# Reading a nanobody interface on a DUF4280 protein

The starting design is a 125-residue nanobody modelled against a DUF4280 domain-containing protein from Pseudomonadota. Structures and outcomes here are computed, so read every effect on binding as a prediction.

Target sequence: MSTLVTTGAMIMCAAGSAPVPFTAIGQIFLGAGMAGNISSVIPMVDIPTFGSCTILAAETLGVDTVCVPAPAGTWIPGVPTVLMGEMCALDQTSILMCSIGGAITVQFPGQISAIAAA

Starting nanobody: QVQLQESGGGLVQPGGSLRLSCAASGFTGKLRLMGWFRQAPGKEREFVAASSLGSGATNYADSVKGRFTISTDNAKNTVYLQMNSLNSGDTAVYYCAAVIAEYYYDDYYKVLQYWGQGTQVTVSS

The two are predicted to dock like this:
Amino acid sequence: MSTLVTTGAMIMCAAGSAPVPFTAIGQIFLGAGMAGNISSVIPMVDIPTFGSCTILAAETLGVDTVCVPAPAGTWIPGVPTVLMGEMCALDQTSILMCSIGGAITVQFPGQISAIAAA
Amino acid sequence: QVQLQESGGGLVQPGGSLRLSCAASGFTGKLRLMGWFRQAPGKEREFVAASSLGSGATNYADSVKGRFTISTDNAKNTVYLQMNSLNSGDTAVYYCAAVIAEYYYDDYYKVLQYWGQGTQVTVSS
């Protein structure tokens, strides 16, 4: 069982400094928030900065520490049995990799009522 | 103490193939995703491919689509990267990454990311 993700979810990067709000853009609402899908990956629109990036800090010896999210593809695995438009729904267990190396995960899905069988 | 044990790197001619593997051990909780990143000298680490351990859903970097194939053996907690049609732009240290959900008490969990030591892939004419 996994909880579907909406706008207002809180997401966190393993290399980031703080959780940040997720935004989904679409036509389908789950309660008061728009539902995410596996393509909800647009930097600085769906996925804001996580502040700092420990991977960049280590690679640049502290010269560049600022997170600029660089999503690598889609959230995976998504929910293959539930579509939000033409894309699989986004759920709390899905992970989005950043091209720099951090894993972006869902700490709070934004709503608690809509649950998909995993 | 989570360990990611990588193998399969080496020297190969252009057009050649290599298969990387990475086995995860020493973790508690659920292994959700494994993947590969690479870093060429003087460049930032870049994503190559990732696969979920449940559904087998995959992502690939555009630069490797059609040439590389990621796969998993869930029973062995192992990810593979089959690299075909290699070119000089693929020369890098390849790092395995694993994302593990560690459950504590109640429904509280923590998702942690781990890295392997890296394995060198060199494509030279």

Numbering runs sequentially along each chain, without an antibody numbering scheme.

The nanobody sits on a largely nonpolar patch of loops and strands. In CDR1, Arg32 and Leu33 together cover the target's Ile76, Thr93, Ile95 and Met97. CDR2 lies along the target loop from Ala72 to Pro77, and CDR3 reaches the target's Ile95, Gly101 to Ala103, and Thr105. The framework aromatics Phe37, Phe47 and Trp115 fill in around the target's Met97 and Gly101.

Each mutant is compared with its parent, the best design so far.

## 1. R32S

R32S comes out far behind in the prediction. The parent's Arg32 rests against the target's Thr93 and Ile95, whereas the mutant finds no reliable pose. Arginine's long hydrocarbon stem can cover nonpolar surface, and serine is probably too short to do so.

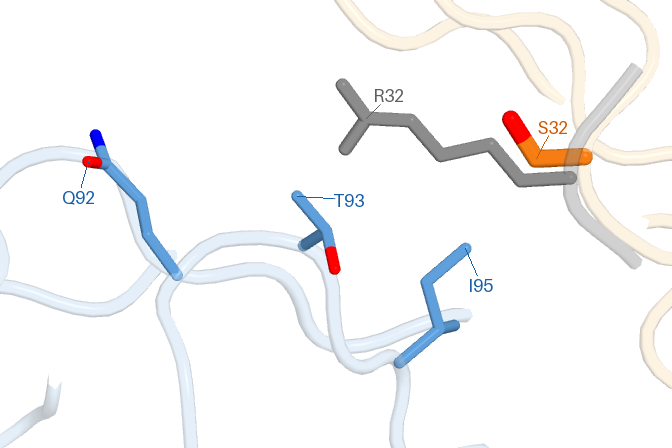
R32S near target Gln92, Thr93 and Ile95, with the old side chain gray, the new one orange and target residues blue. Only one of the repeated predictions is pictured each time, with dashes for its possible hydrogen bonds; a bond that most other predictions lack is treated as absent in the text.

## 2. S55I

With S55I, the prediction puts the mutant ahead. Ser55 only grazes the target's Pro77, while isoleucine packs against both Pro77 and Pro80, whose rings plausibly suit a nonpolar partner. Elsewhere, a backbone hydrogen bond links binder Arg45 to target Glu59, and binder Asn59 loses a hydrogen bond to target Thr74. This mutant becomes the parent.

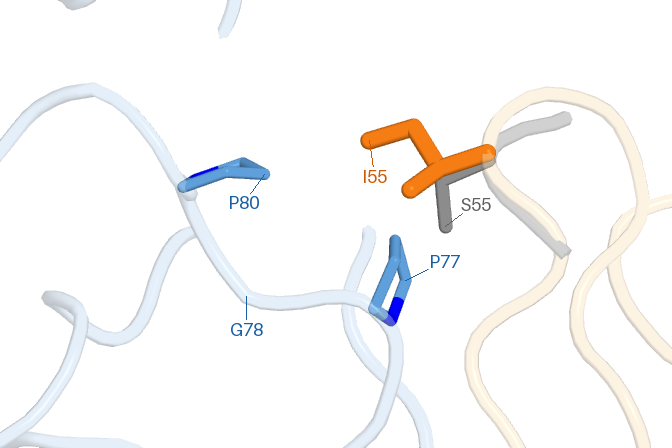
S55I beside target Pro77, Gly78 and Pro80.

## 3. S52T, N59T, Q113I

S52T, N59T and Q113I together fall far behind in the prediction. Thr52 adds contact with target Ile76, but Thr59 keeps only the backbone hydrogen bond to target Thr74, losing the one to Ala72. Gln113 hydrogen-bonds to the target backbone at Gly101 and Ala103, whereas isoleucine merely brushes that area. These losses may matter, though no single mutation can be blamed.

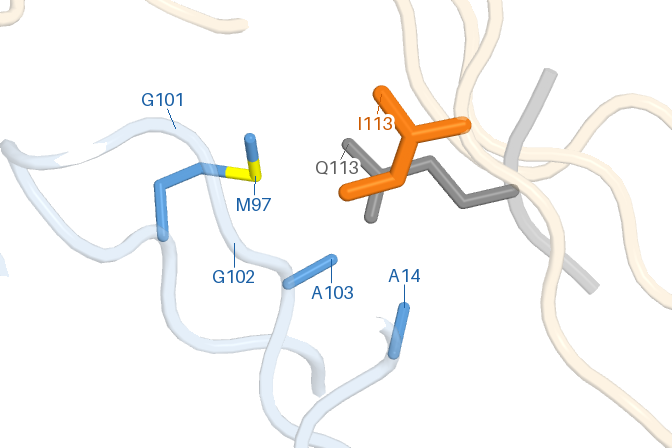
Q113I among target Ala14, Met97 and Gly101 to Ala103.

## 4. A57S

A57S comes out about level in the prediction. Serine keeps alanine's contacts with target Ile76 and Pro77 and adds a hydrogen bond to the Pro77 backbone. That bond may only repay the cost of taking a hydroxyl out of water. The parent keeps Ala57.

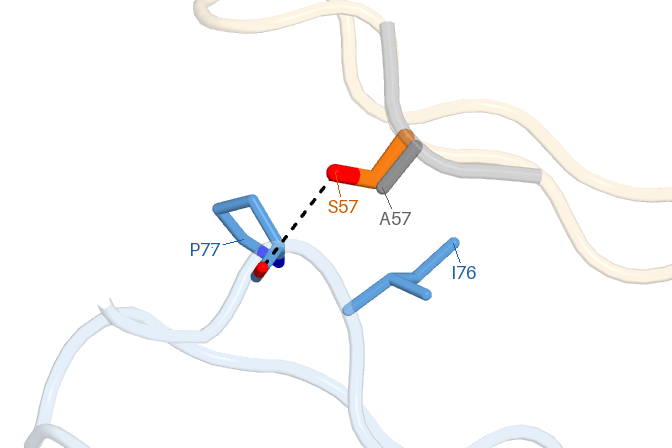
A57S against target Ile76 and Pro77.

## 5. S51D, S52D, A57E

The prediction places S51D with S52D and A57E far behind, with no dependable pose. The original small residues lie by the target's Ile76 and Pro77. Three carboxylates clustered at this nonpolar spot could repel each other and be costly to bury, but their separate effects are unknown.

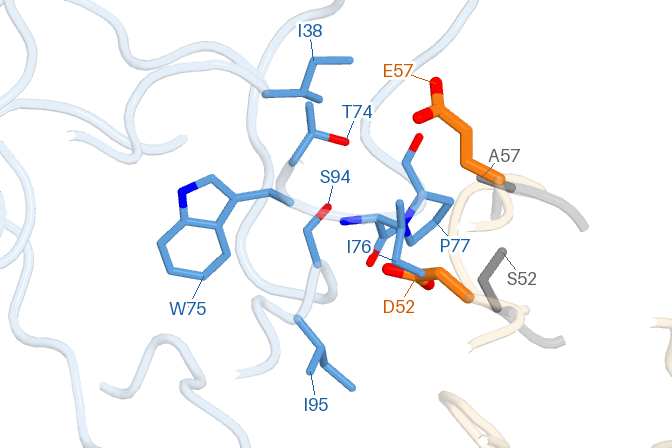
S52D and A57E laid onto the parent's pose near target Thr74 to Pro77.

## 6. L33I, I55L, N59L

Combining L33I, I55L and N59L leaves the mutant far behind in the prediction, and its placement is uncertain. Leucine cannot make Asn59's side-chain hydrogen bonds to the target backbone at Ala72 and Thr74. Isoleucine also changes the shape that Leu33 presents to target Ile76, Ile95 and Met97. Either could contribute.

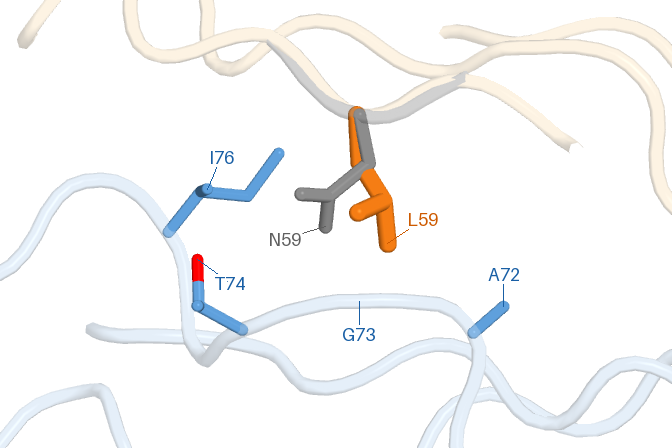
N59L laid onto the parent's pose by target Ala72 to Thr74 and Ile76.

## 7. L33S, I55S, V111P

L33S, I55S and V111P come out far behind in the prediction, without a convincing pose. The serines remove nonpolar bulk from the target's Ile76, Ile95 and Met97 and from its proline pair. Proline may also bend CDR3 where Val111 meets target Thr105.

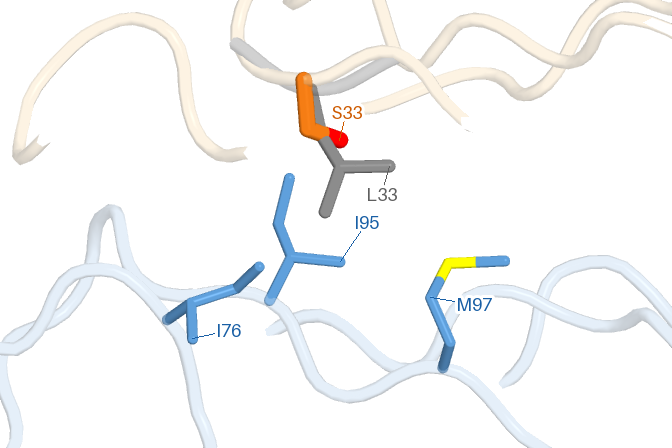
L33S laid onto the parent's pose facing target Ile76, Ile95 and Met97.

## 8. R32S, S51Y, S52K

A mutant carrying R32S, S51Y and S52K trails far behind in the prediction and has no settled pose. R32S was already damaging alone, so this says little about the larger tyrosine and lysine, although both might crowd the target's Ile76 and Pro77.

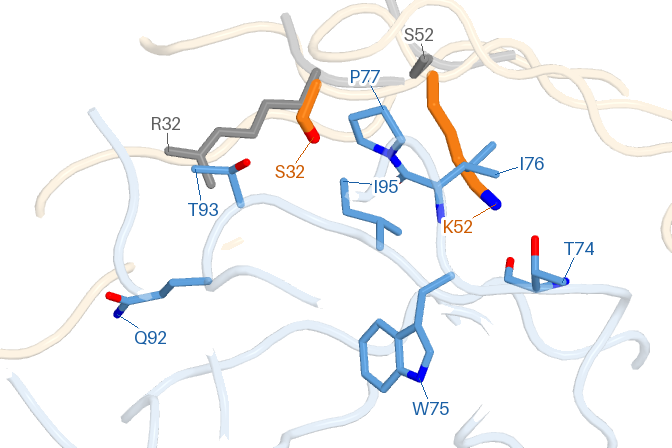
S52K and R32S laid onto the parent's pose near target Ile76, Pro77, Thr93 and Ile95.

## 9. I55L

I55L leaves the prediction essentially unchanged. Leucine keeps the contact with target Pro80 but gives up Pro77, suggesting that nonpolar bulk matters more here than exact branching. It also makes I55L an unlikely sole cause of mutant 6's decline. Ile55 stays.

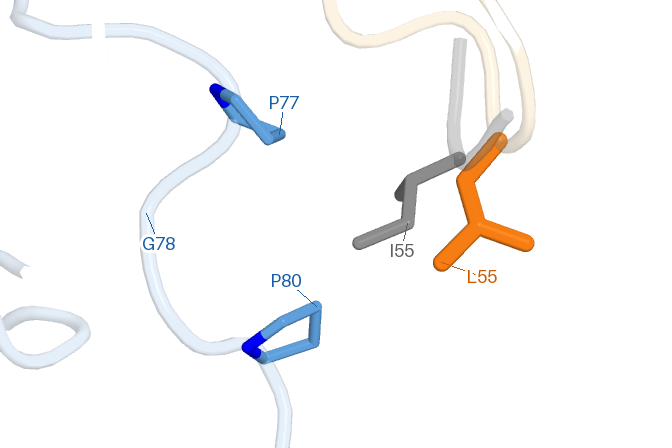
I55L beside target Pro77, Gly78 and Pro80.

## 10. V111R

V111R lands far behind in the prediction. Valine sits against the target's Thr105, while the arginine mutant cannot be placed with confidence. A long, charged side chain probably fits poorly where a compact nonpolar one served.

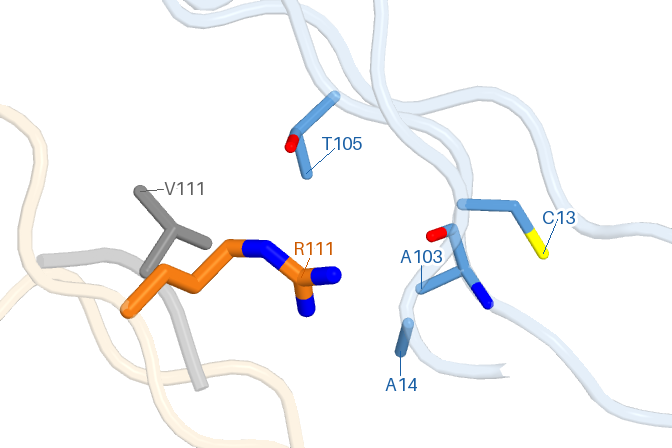
V111R laid onto the parent's pose near target Cys13, Ala14, Ala103 and Thr105.

## 11. L33F

For L33F, the prediction is far behind the parent, with no trustworthy pose. Leu33 nestles among the target's Ile76, Ile95 and Met97. Phenylalanine is also nonpolar, so the likely problem is how its larger, flat ring fits.

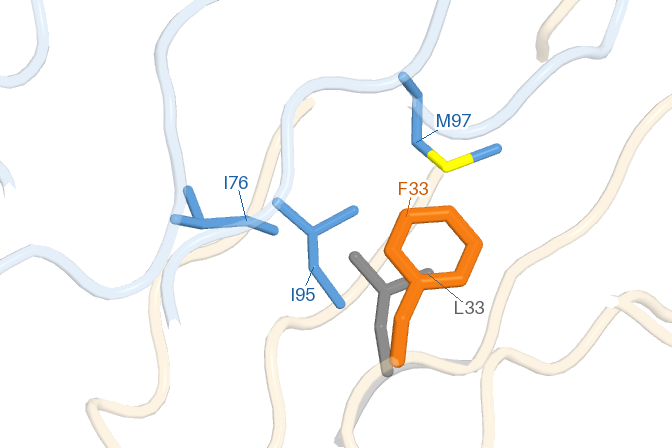
L33F laid onto the parent's pose among target Ile76, Ile95 and Met97.

## 12. L33T, S52L, V111T

L33T, S52L and V111T jointly drop far behind in the prediction and yield no clear pose. The threonines put hydroxyls where nonpolar side chains met target Ile95 and Thr105, while leucine adds bulk beside target Pro77. Their contributions cannot be separated.

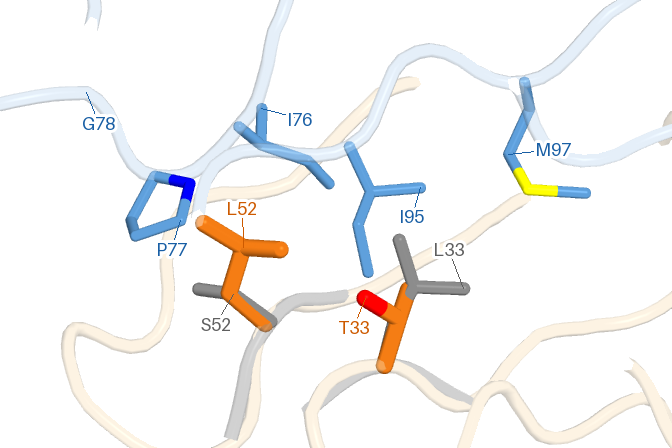
L33T and S52L laid onto the parent's pose near target Ile76, Pro77, Ile95 and Met97.

## 13. R32S

R32S, now alone on the Ile55 parent, again comes out far behind in the prediction. This time there is a pose to inspect: serine loses target Thr93 and hardly reaches Ile95, supporting the idea that length matters. Farther away, binder Gln113 loses its packing against target Ala14 and Ala103.

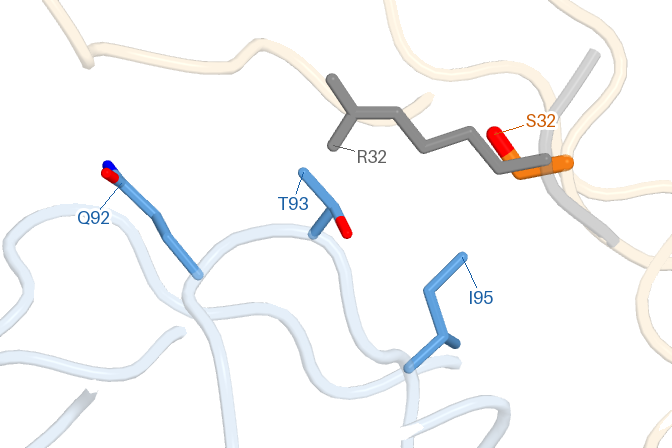
R32S facing target Gln92, Thr93 and Ile95.

## 14. R32N, I55M, N59K

The prediction sets R32N with I55M and N59K far behind, with no reliable placement. Asparagine lacks Arg32's reach toward target Ile95, and lysine may overshoot the target backbone at Ala72 and Thr74. Methionine keeps position 55 nonpolar, but its own effect is hidden.

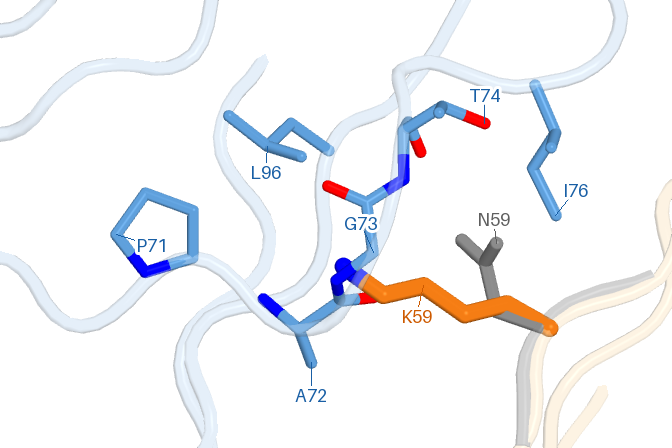
N59K laid onto the parent's pose along target Pro71 to Thr74.

## 15. S51M

S51M finishes far behind in the prediction, and no firm pose emerges. Ser51 scarcely touches target Ile76, so lost contact explains little. A larger side chain may instead disturb the nanobody's own packing at the base of CDR2.

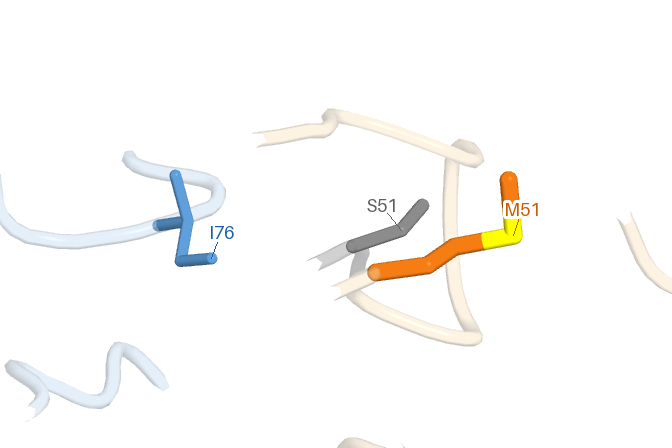
S51M near target Ile76.

## 16. G56D

G56D moves ahead in the prediction. Neither glycine nor aspartate makes lasting contact with the target, although binder Asn59 regains its hydrogen bond to target Thr74. Aspartate might steady the CDR2 turn, but its contacts do not explain the gain. This mutant becomes the parent.

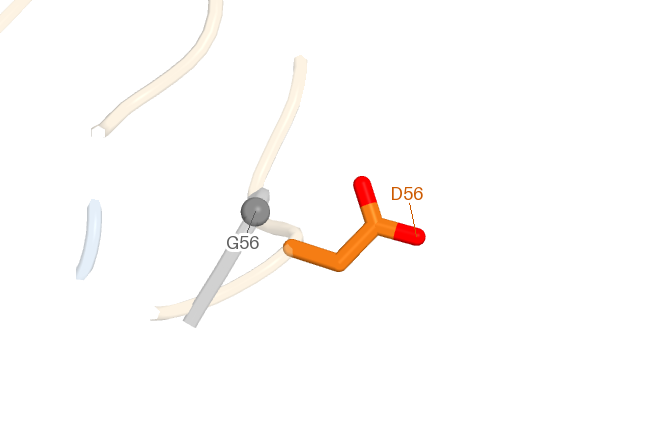
G56D, with no target residue close enough to be drawn.

## 17. S52D, G54S, Q113M

S52D, G54S and Q113M together come out ahead in the prediction. Asp52 keeps serine's contact with target Pro77, and position 54 still has no persistent target contact. Met113 gives up glutamine's backbone hydrogen bonds and lies against target Met97, Gly101 and Gly102. Binder Arg32 now hydrogen-bonds to the target's Thr93 backbone.

Flexible, nonpolar methionine may suit this surface better than the branched isoleucine of mutant 3, but neither was tested alone. Asp52, also present in mutant 5, is evidently tolerated in this setting. All three mutations are kept.

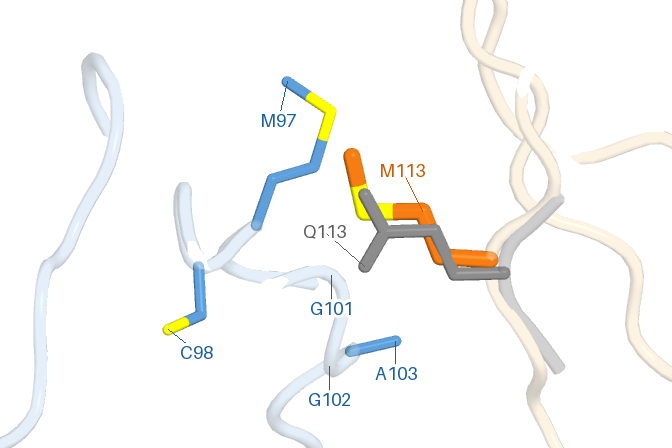
Q113M by target Met97, Cys98 and Gly101 to Ala103, with the parent laid onto the new pose.

## The resulting design

Mutant 17 is the best overall, carrying S52D, G54S, S55I, G56D and Q113M. It comes out far ahead of the start in the prediction, with a confidently modelled interface.

Final nanobody: QVQLQESGGGLVQPGGSLRLSCAASGFTGKLRLMGWFRQAPGKEREFVAASDLSIDATNYADSVKGRFTISTDNAKNTVYLQMNSLNSGDTAVYYCAAVIAEYYYDDYYKVLMYWGQGTQVTVSS

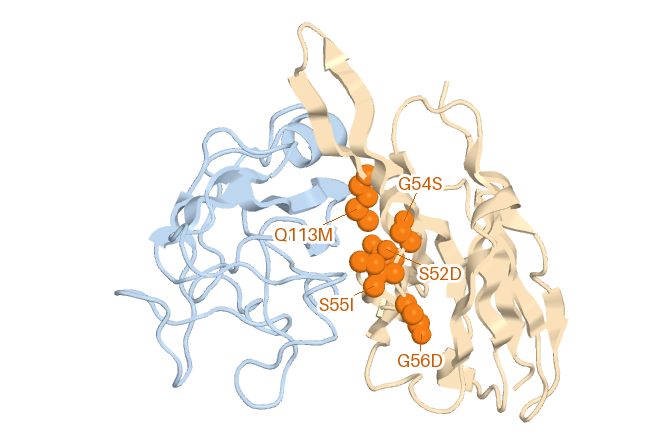
The final complex, with the target pale blue, the binder pale orange and side chains that differ from the start as orange spheres.

## What this target wants

The predictions favor closely fitted nonpolar coverage of the target's Ile76, Ile95 and Met97. Leu33 touches all three, flanked by Phe37, Phe47 and Val99, with Trp115 on target Gly101. They also favor a long Arg32 reaching target Thr93 and Ile95, isoleucine or leucine at 55 by the target's prolines, and a compact Val111 on target Thr105.

Asn59 supplies hydrogen bonding to the target's Thr74 backbone, and Met113 lies against its Met97 and glycine pair, though neither position was varied alone. Alanine and serine serve equally at 57. Aspartate is favored at 56, apparently indirectly, and tolerated at 52.

The predictions argue most clearly against serine at 32, phenylalanine at 33, methionine at 51 and arginine at 111. More tentatively, they discourage polar residues at 33, replacing Asn59, and making positions 51, 52 and 57 acidic all at once.